# Nanobody design against shikimate kinase

The target is shikimate kinase from an unclassified Gemmatimonadota bacterium.

Target sequence: MKRHIVLVGLPGAGKTTIGKLAAAALNAPFVDLDVAIEQRAGKSIARVFAEDGEVAFRALERSEMEAVLSAPPRVIAAGGGWAAQRGNLEAVASRGLTVYLSVAPELAAERALPSADSRPLLSGGDAVGRMGEIFSARRSFYERCEVTVPAEPNDPRTVAKEVCNLARSLAGWY

Starting nanobody, numbered sequentially along the chain: QVQLVESGGGLVQPGRSLRLSCAASGYDISYKAAAWYRQAPGKQRELVASITRGGPPNYADSVKGRFTISRDNGKNTVYLQMNSLKPEDTAVYYCNVNYPIYWGQGTQVTVSS

Modelled complex:
């Protein structure tokens, strides 16, 4: 029985890039949960937070994940905060293999930066500090995923190959 | 740090049973996928059985119906019950949690008359 593959991790961990590569190799659909939420809401996640509040956003997030989990098995990139919502990891366990793409917060912040002509965060920028705070708040939830895959190698194809190996050995993808 | 310690291996006659244990320390395995792999002399390491939090256990075709993987989260331990052992089951058995990250040192199982 195939289970969905649910990618979890910090912003900048490569969930979308790695997820698309893994989905292609598994001949399966790919869904970015945040994109699906924005499409349903008709506005950006930032605007949902600002206009409707976090409680409303988390309700949309939970509802959209349920809709995705009810469709045929696929690769899902969950938003960076999804796993940190109490009960979400437990609720998905029978239908999805949760995969934490682990990246140090400093490297995640660097990867989440805009183009190289932007202000660098490595010299003490707020983005590294903010990512460190996000990681500290969410680490224990990410570590409760069923598997952890190091995502610090620069080649996302290598990471995607490991995700596919886990899908085949653990989640029923032959 | 994290340790996985296998035990329960040994020399047994064909048709007998063994129970392997993998006790984890420094790492809570209750949320984690766990597996047993084995490597026979001159062969590549192969998956024997795996267990996840929410899905059914998976088994290699060569062990289906004879081996059972289980876990006791209260003891932070993964088990492999091996029944009806055959000479072809002779191998070093490795406990794995969170592939490819955490591995035990291996325990020898030898099935011989």
């Amino acid at each position: 029985m195939k289970r969905h593959i649910v990618l979890v991790g910090l912003p900048g961990a490569g969930k979308t890039t790695i997820g698309k590569l893994a989905a292609a190799a598994l001949n399966a659909p790919f869904v970015d949960l945040d994109v699906a939420i924005e499409q349903r809401a008709g506005k950006s996640i930032a605007r949902v937070f600002a206009e409707d509040g976090e409680v409303a956003f988390r309700a949309l997030e939970r509802s959209e994940m349920e809709a995705v989990l009810s469709a045929p098995p696929r690769v899902i990139a969950a938003g960076g905060g999804w796993a940190a919502q109490r009960g979400n990891l437990e609720a998905v366990a029978s239908r999805g293999l949760t995969v934490y793409l682990s990246v140090a917060p400093e490297l995640a912040a660097e990867r989440a930066l805009p183009s190289a002509d932007s202000r660098p965060l490595l010299s003490g920028g707020d983005a590294v500090g903010r990512m460190g705070e996000i990681f500290s708040a969410r680490r224990s939830f990410y570590e409760r995923c069923e598997v952890t895959v190091p995502a610090e190698p620069n080649d996302p194809r290598t990471v995607a190959k490991e995700v596919c190996n886990l899908a085949r050995s653990l989640a029923g993808w032959y | 740090q994290v340790q996985l310690v296998e035990s329960g291996g040994g020399l047994v006659q064909p048709g007998r049973s063994l129970r392997l244990s993998c006790a984890a320390s420094g790492y809570d395995i209750s949320y984690k996928a766990a597996a047993w792999y084995r490597q026979a002399p001159g062969k590549q390491r192969e998956l024997v059985a795996s267990i996840t939090r929410g899905g059914p256990p998976n088994y290699a075709d060569s062990v289906k119906g004879r081996f059972t993987i289980s876990r006791d989260n209260g003891k932070n331990t993964v088990y492999l019950q091996m029944n009806s052992l055959k000479p072809e089951d002779t191998a070093v058995y490795y406990c794995n949690v969170n592939y490819p990250i955490y591995w035990g040192q291996g325990t020898q199982v030898t099935v011989s008359s």

All structures and effects on binding described here come from computation, not from measurement.

## The CDR loops along the target's 143–150 stretch

The first round makes G54->N in the nanobody's CDR2, where the glycine only grazes target residues R3, A93, S94 and E146. With G54->N in place, predicted binding is about the same as for the starting design.

The asparagine rests against target A93, and both its backbone and binder T52 form hydrogen bonds to target E146. However, binder R53 loses its salt bridge to target E90 and its contact with A93, and binder K32 no longer lies against E146. The gains and losses probably cancel, and G54 stays.

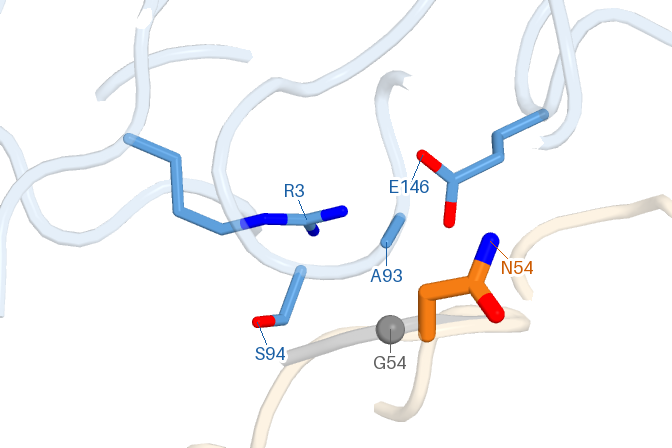
G54->N near target R3, A93, S94 and E146, with the old side chain in gray, the new one in orange and target residues in blue. Throughout, dashed lines are the polar contacts of just the one model drawn; the text counts only contacts that most of the models share.

In CDR3, I101->L replaces an isoleucine that sits against P150 on a target strand. According to the prediction, this makes the binder no better or worse at holding the target. The leucine lies against target T148 instead, apparently trading one modest contact for another, and is not kept.

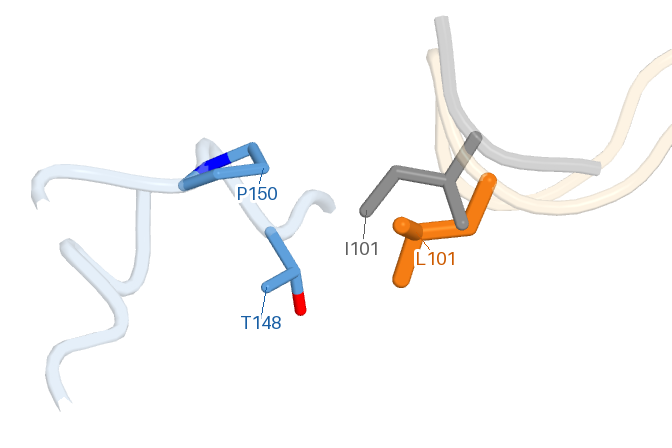
I101->L with target T148 and P150.

A33->T changes a CDR1 alanine that touches target L170 and makes a backbone-to-backbone hydrogen bond with target E146. The binder with A33->T should bind far less avidly than the best design so far, and no reliable bound arrangement emerges. Where two backbones meet this closely, a branched side chain may have no room. A33 stays.

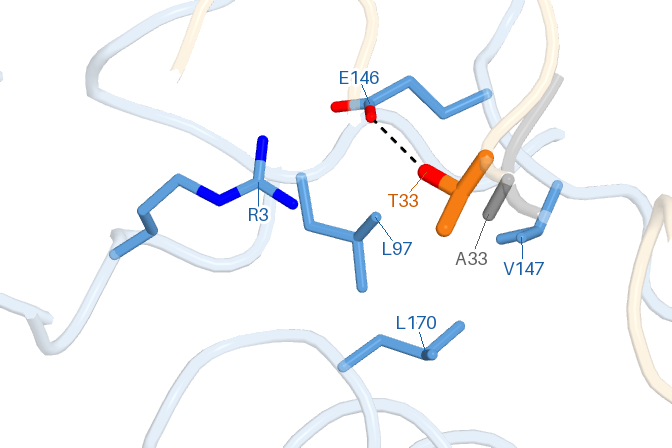
A33->T with target R3, L97, E146, V147 and L170.

I101->V shortens the CDR3 side chain that meets target P150. The predicted verdict is neutral for binding. Valine only brushes target T148, which suggests that the isoleucine's contact with P150 contributes little. The mutation is set aside.

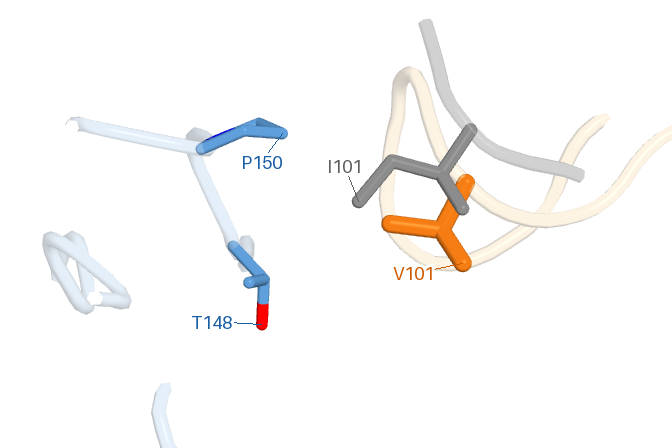
I101->V with target T148 and P150.

## CDR2 and its neighbors around target R3 and the 162–170 helix

T52->Y replaces a CDR2 threonine that hydrogen-bonds to target R3 and touches target L170. In a word, the predicted result is worse, and by a wide margin. The model cannot place this binder with confidence. Tyrosine is probably too large for the space between R3 and L170, so T52 remains.

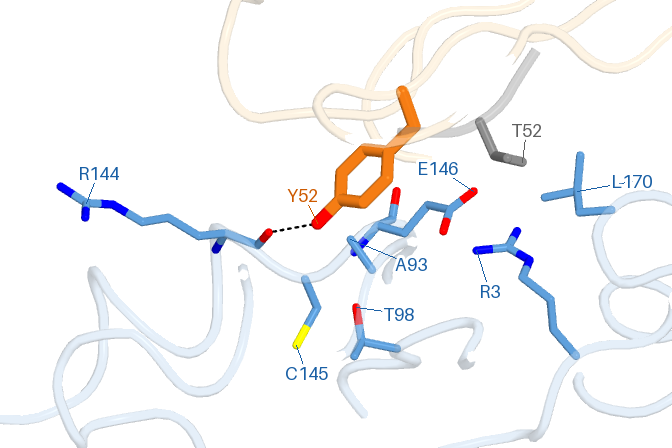
T52->Y among target R3, A93, E146 and L170.

The next round combines Y31->W in CDR1 with R53->D in CDR2. Binder Y31 leans on target R144. Binder R53 lies along target E90, A93 and E146, with a salt bridge to E90 and a hydrogen bond from its backbone to E146. Following the two mutations, the complex is predicted to be far less stable.

No trustworthy structure results, and both are dropped. Aspartate would put a negative charge near the target's glutamates, and tryptophan adds bulk, but this round cannot separate the two effects.

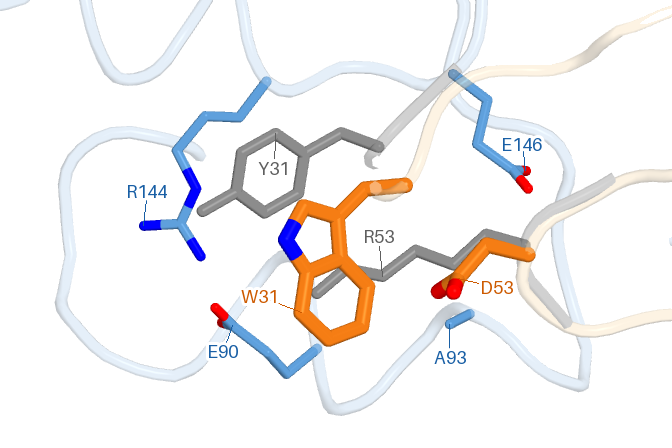
Y31->W and R53->D with target E90, A93, R144 and E146.

S50->T adds a methyl group to a CDR2 serine that hydrogen-bonds to the backbone of target S169. With S50->T in place, computed binding is about level with the best design so far. Threonine exchanges that bond for contact with target L170, while binder N98 and I101 lose their packing against target T148 and P150, respectively. The position seems to accept either small side chain, and serine is retained.

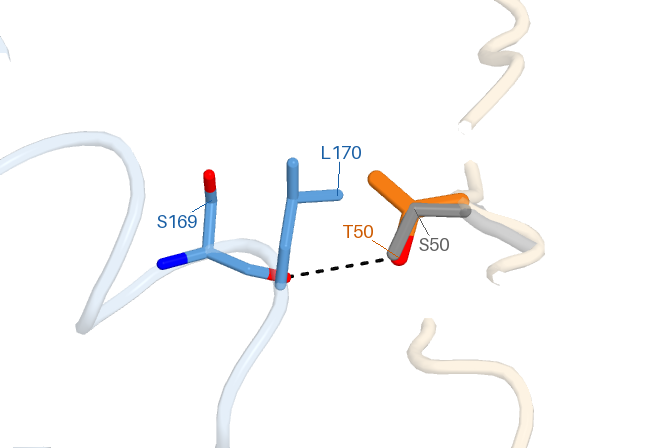
S50->T with target S169 and L170.

G55->S gives a side chain to a CDR2 glycine that lightly touches target R3 and A93. According to the prediction, it makes the binder worse at holding the target. Serine only skims R3, and binder N98 no longer nestles against target T148. These small changes hardly explain the loss, but the loop may need a backbone shape that glycine adopts most easily. The serine is discarded.

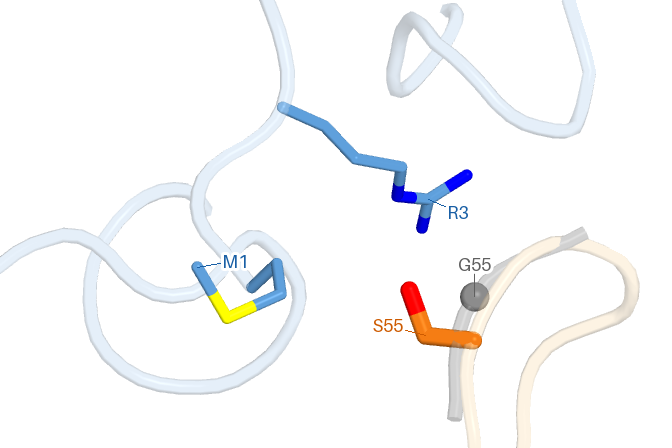
G55->S with target M1 and R3.

G55->L puts a larger, hydrophobic residue at the same spot beside target R3 and A93. This binder should bind far less avidly than the best design so far. It has no dependable modelled position on the target. The penalty grows from serine to leucine, which suggests limited room, perhaps along with strain in the loop. G55 stays.

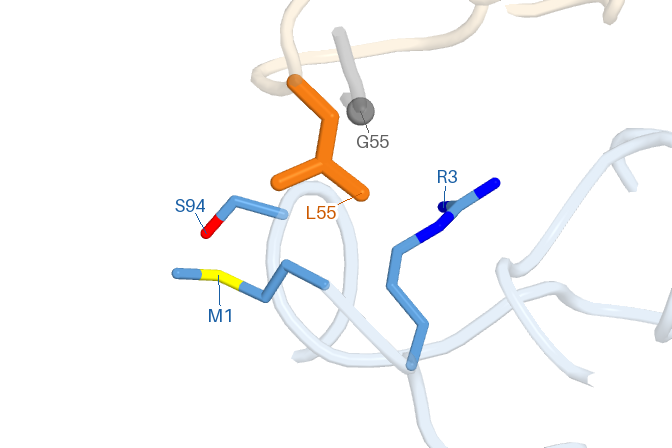
G55->L with target M1, R3 and S94.

In CDR1, K32->H replaces a lysine that hydrogen-bonds to the backbone of target E143 and C145 and lies against E146. The predicted effect on binding is neutral.

Histidine keeps the C145 bond and meets target R144, and binder N58 gains a hydrogen bond to the backbone of target S169. In CDR3, N98 loses packing with target V147 and T148, and I101 loses P150. The contacts seem to be redistributed without net gain, so K32 is kept.

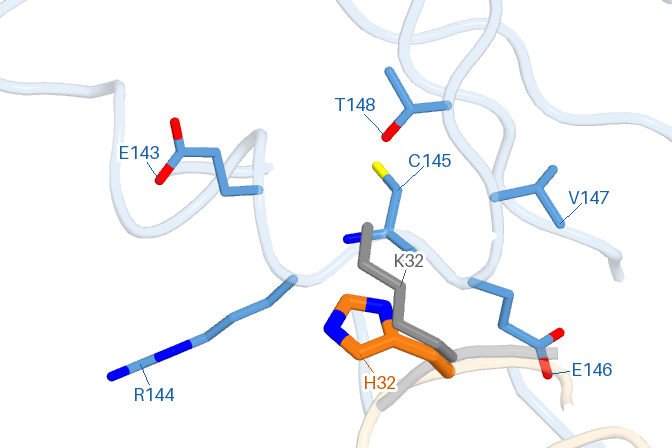
K32->H with target E143, R144, C145 and E146.

T52->V and Y99->R are tested together. Binder T52 bonds to target R3 and touches L170, while Y99 in CDR3 rests on L166 in the target's helix. The predicted result, in short, is worse.

Valine touches R3 but has no hydroxyl to bond with it. Arginine keeps the L166 contact and hydrogen-bonds to target S169, and binder P100 now meets target E162. Losing the R3 bond is a plausible cause, though losing the tyrosine ring could matter too. Neither mutation is kept.

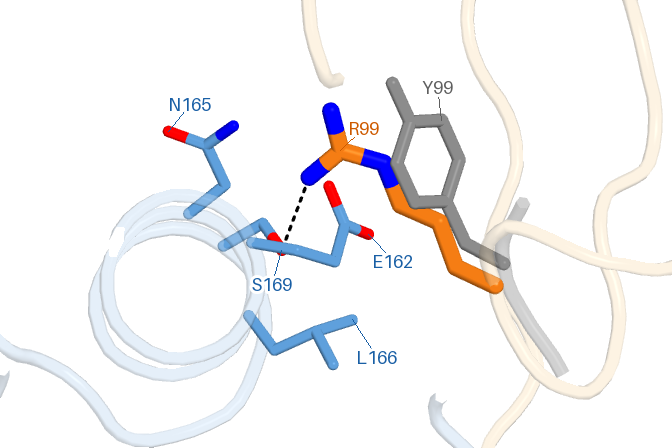
Y99->R with target E162, N165, L166 and S169.

N58->M changes a CDR2 asparagine that makes only glancing contact with target S169 and L170 at the end of that helix. Following N58->M, the complex is predicted to be more stable. Methionine settles against target S169, L170 and G172, and its long, flexible, nonpolar side chain probably covers surface that asparagine leaves exposed. This becomes the best design so far.

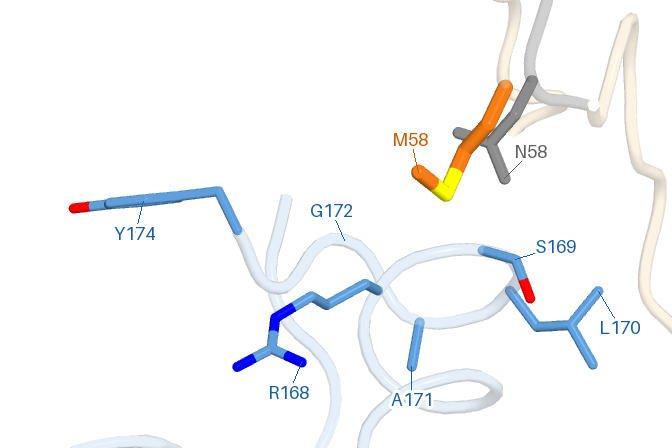
N58->M with target S169, L170, A171 and G172.

On that background, T52->F is paired with M58->Y. Binder T52 bonds to target R3 and fits against R3 and L170, while M58 covers target S169, L170 and G172. With both rings in place, predicted binding is far weaker than for the best design so far.

The model finds no convincing complex. The result echoes T52->Y and fits crowding at position 52, although the share due to Y58 is unknown. T52 and M58 remain.

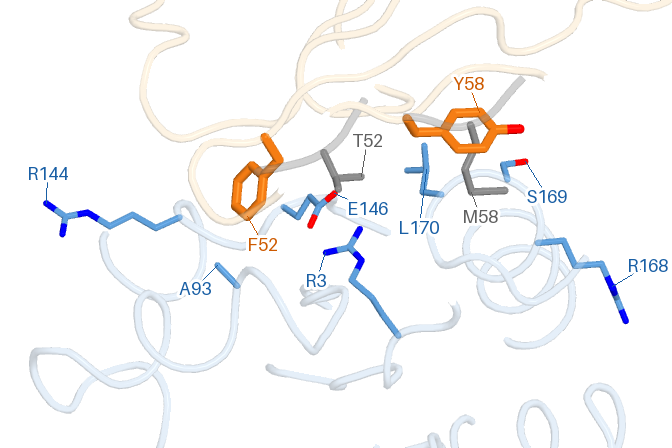
T52->F and M58->Y with target R3, E146, S169 and L170.

## CDR1 and CDR3 near target R144, T148 and E162

Y31->K replaces the CDR1 ring that leans on target R144. According to the prediction, the binder becomes worse at holding the target. Lysine makes only faint contact with target R144 and E146, and binder I101 loses its contact with target T148. A positive side chain is probably a poor partner for arginine and offers less surface to rest against it. Y31 stays.

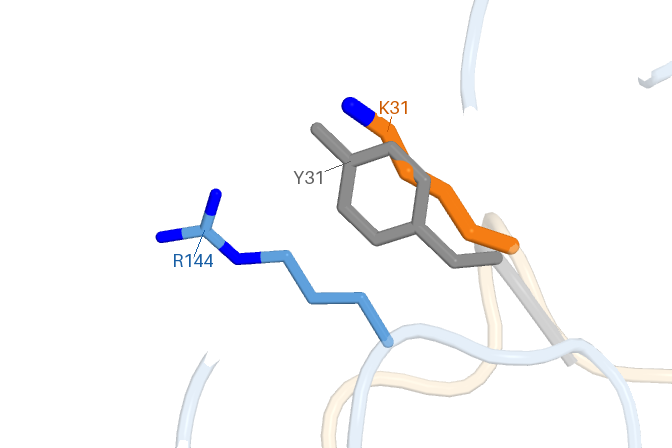
Y31->K with target R144.

I101->H changes the CDR3 isoleucine, which in the best design so far sits against target T148. The binder with I101->H should bind more avidly than that design.

Histidine touches both T148 and P150 and hydrogen-bonds to the backbone of T148, while binder M58 also reaches target A171. Isoleucine, leucine and valine cannot make such a side-chain bond, which may be why exchanging them has little effect. H101 is carried forward alongside M58.

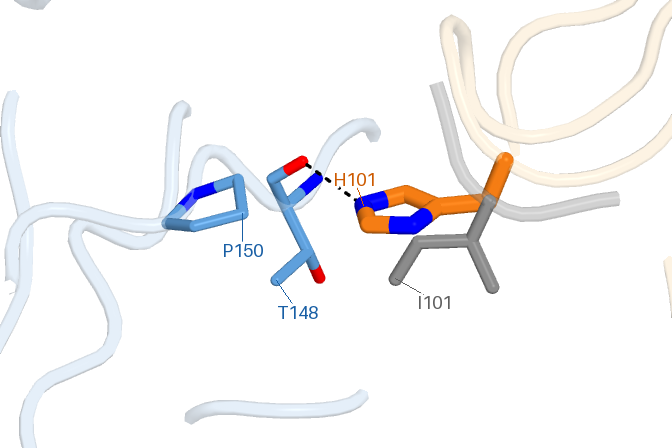
I101->H with target T148 and P150.

N98->S shortens a CDR3 asparagine that also hydrogen-bonds to the backbone of target T148. The predicted verdict is destabilizing for binding. Serine merely brushes target E146, V147 and T148, and is probably too short to make the bond. N98 is retained.

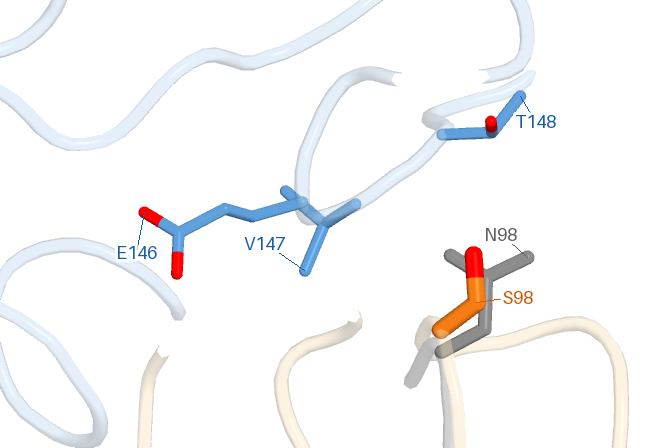
N98->S with target E146, V147 and T148.

The next round pairs M58->N, which restores the starting residue, with P100->R in CDR3. Binder M58 covers the target from S169 to G172, whereas P100 has only slight contact with target T148. In a word, the predicted outcome is better.

N58 now hydrogen-bonds to the backbone of target L170. R100 lies against target E162 and forms a salt bridge with it, and binder Y99 gains a hydrogen bond to E162 and contact with target V147. The new charge pair is an appealing explanation, especially since methionine was earlier favored over asparagine at 58, but R100 is never tested alone. Both mutations join H101 in the best design so far.

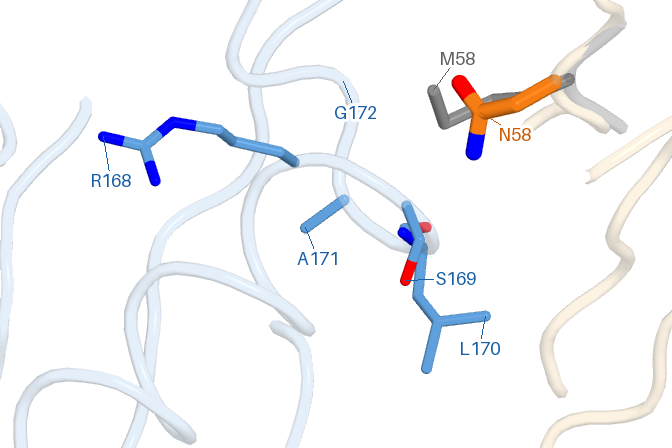
M58->N with target S169, L170, A171 and G172.

Y31->L puts an aliphatic side chain in place of the CDR1 ring against target R144. Following Y31->L, the complex is predicted to be about equally stable. Leucine keeps the R144 contact, and the backbone of binder G54 gains a hydrogen bond to target R3. Together with the lysine result, this suggests that position 31 needs uncharged surface but not necessarily a ring. The leucine is not adopted.

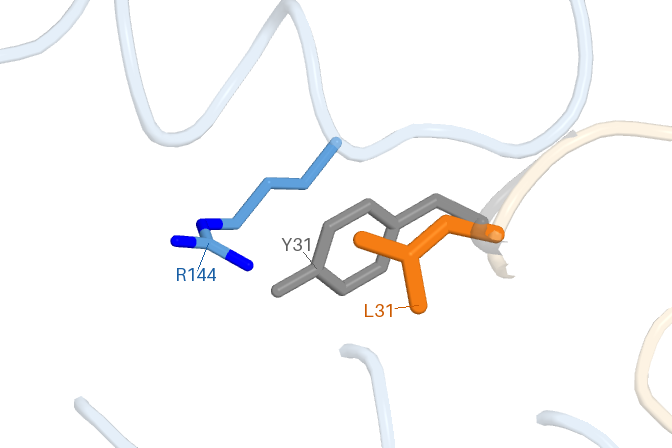
Y31->L with target R144.

## What the target wants from a binder

The best design overall differs from the start by P100->R and I101->H. It is predicted to bind far better than the starting nanobody, and its interface is modelled with confidence.

Final sequence: QVQLVESGGGLVQPGRSLRLSCAASGYDISYKAAAWYRQAPGKQRELVASITRGGPPNYADSVKGRFTISRDNGKNTVYLQMNSLKPEDTAVYYCNVNYRHYWGQGTQVTVSS

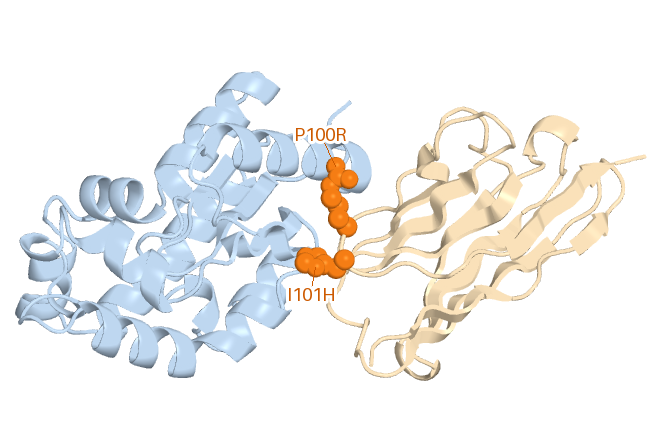
The whole final complex, with the target in pale blue, the binder in pale orange and the side chains that differ from the start as orange spheres.

The predictions favor a binder that hydrogen-bonds to the target's exposed backbone from E143 to T148. Binder K32 and A33 serve one end of this stretch, and N98 and H101 serve the other. Position 33 does better with alanine than threonine, 98 with asparagine than serine, and 101 with histidine than an aliphatic residue. Histidine is tolerated at 32, and either tyrosine or leucine suits 31, against target R144.

Along the target's 162–170 helix, the favored design has binder Y99 over L166 and a positive residue at 100 facing E162. A small hydroxyl-bearing residue fits at 50. Position 58 can contribute through methionine packing or, in the design with R100, through an asparagine hydrogen bond.

CDR2 appears to have little spare room near target R3. The predictions favor threonine at 52 and glycine at 55, and the best design keeps R53 facing target E90. They argue against a ring at 52, a side chain at 55, added bulk at 33 and lysine at 31. Aspartate at 53 is also suspect, although it is tested only together with another mutation.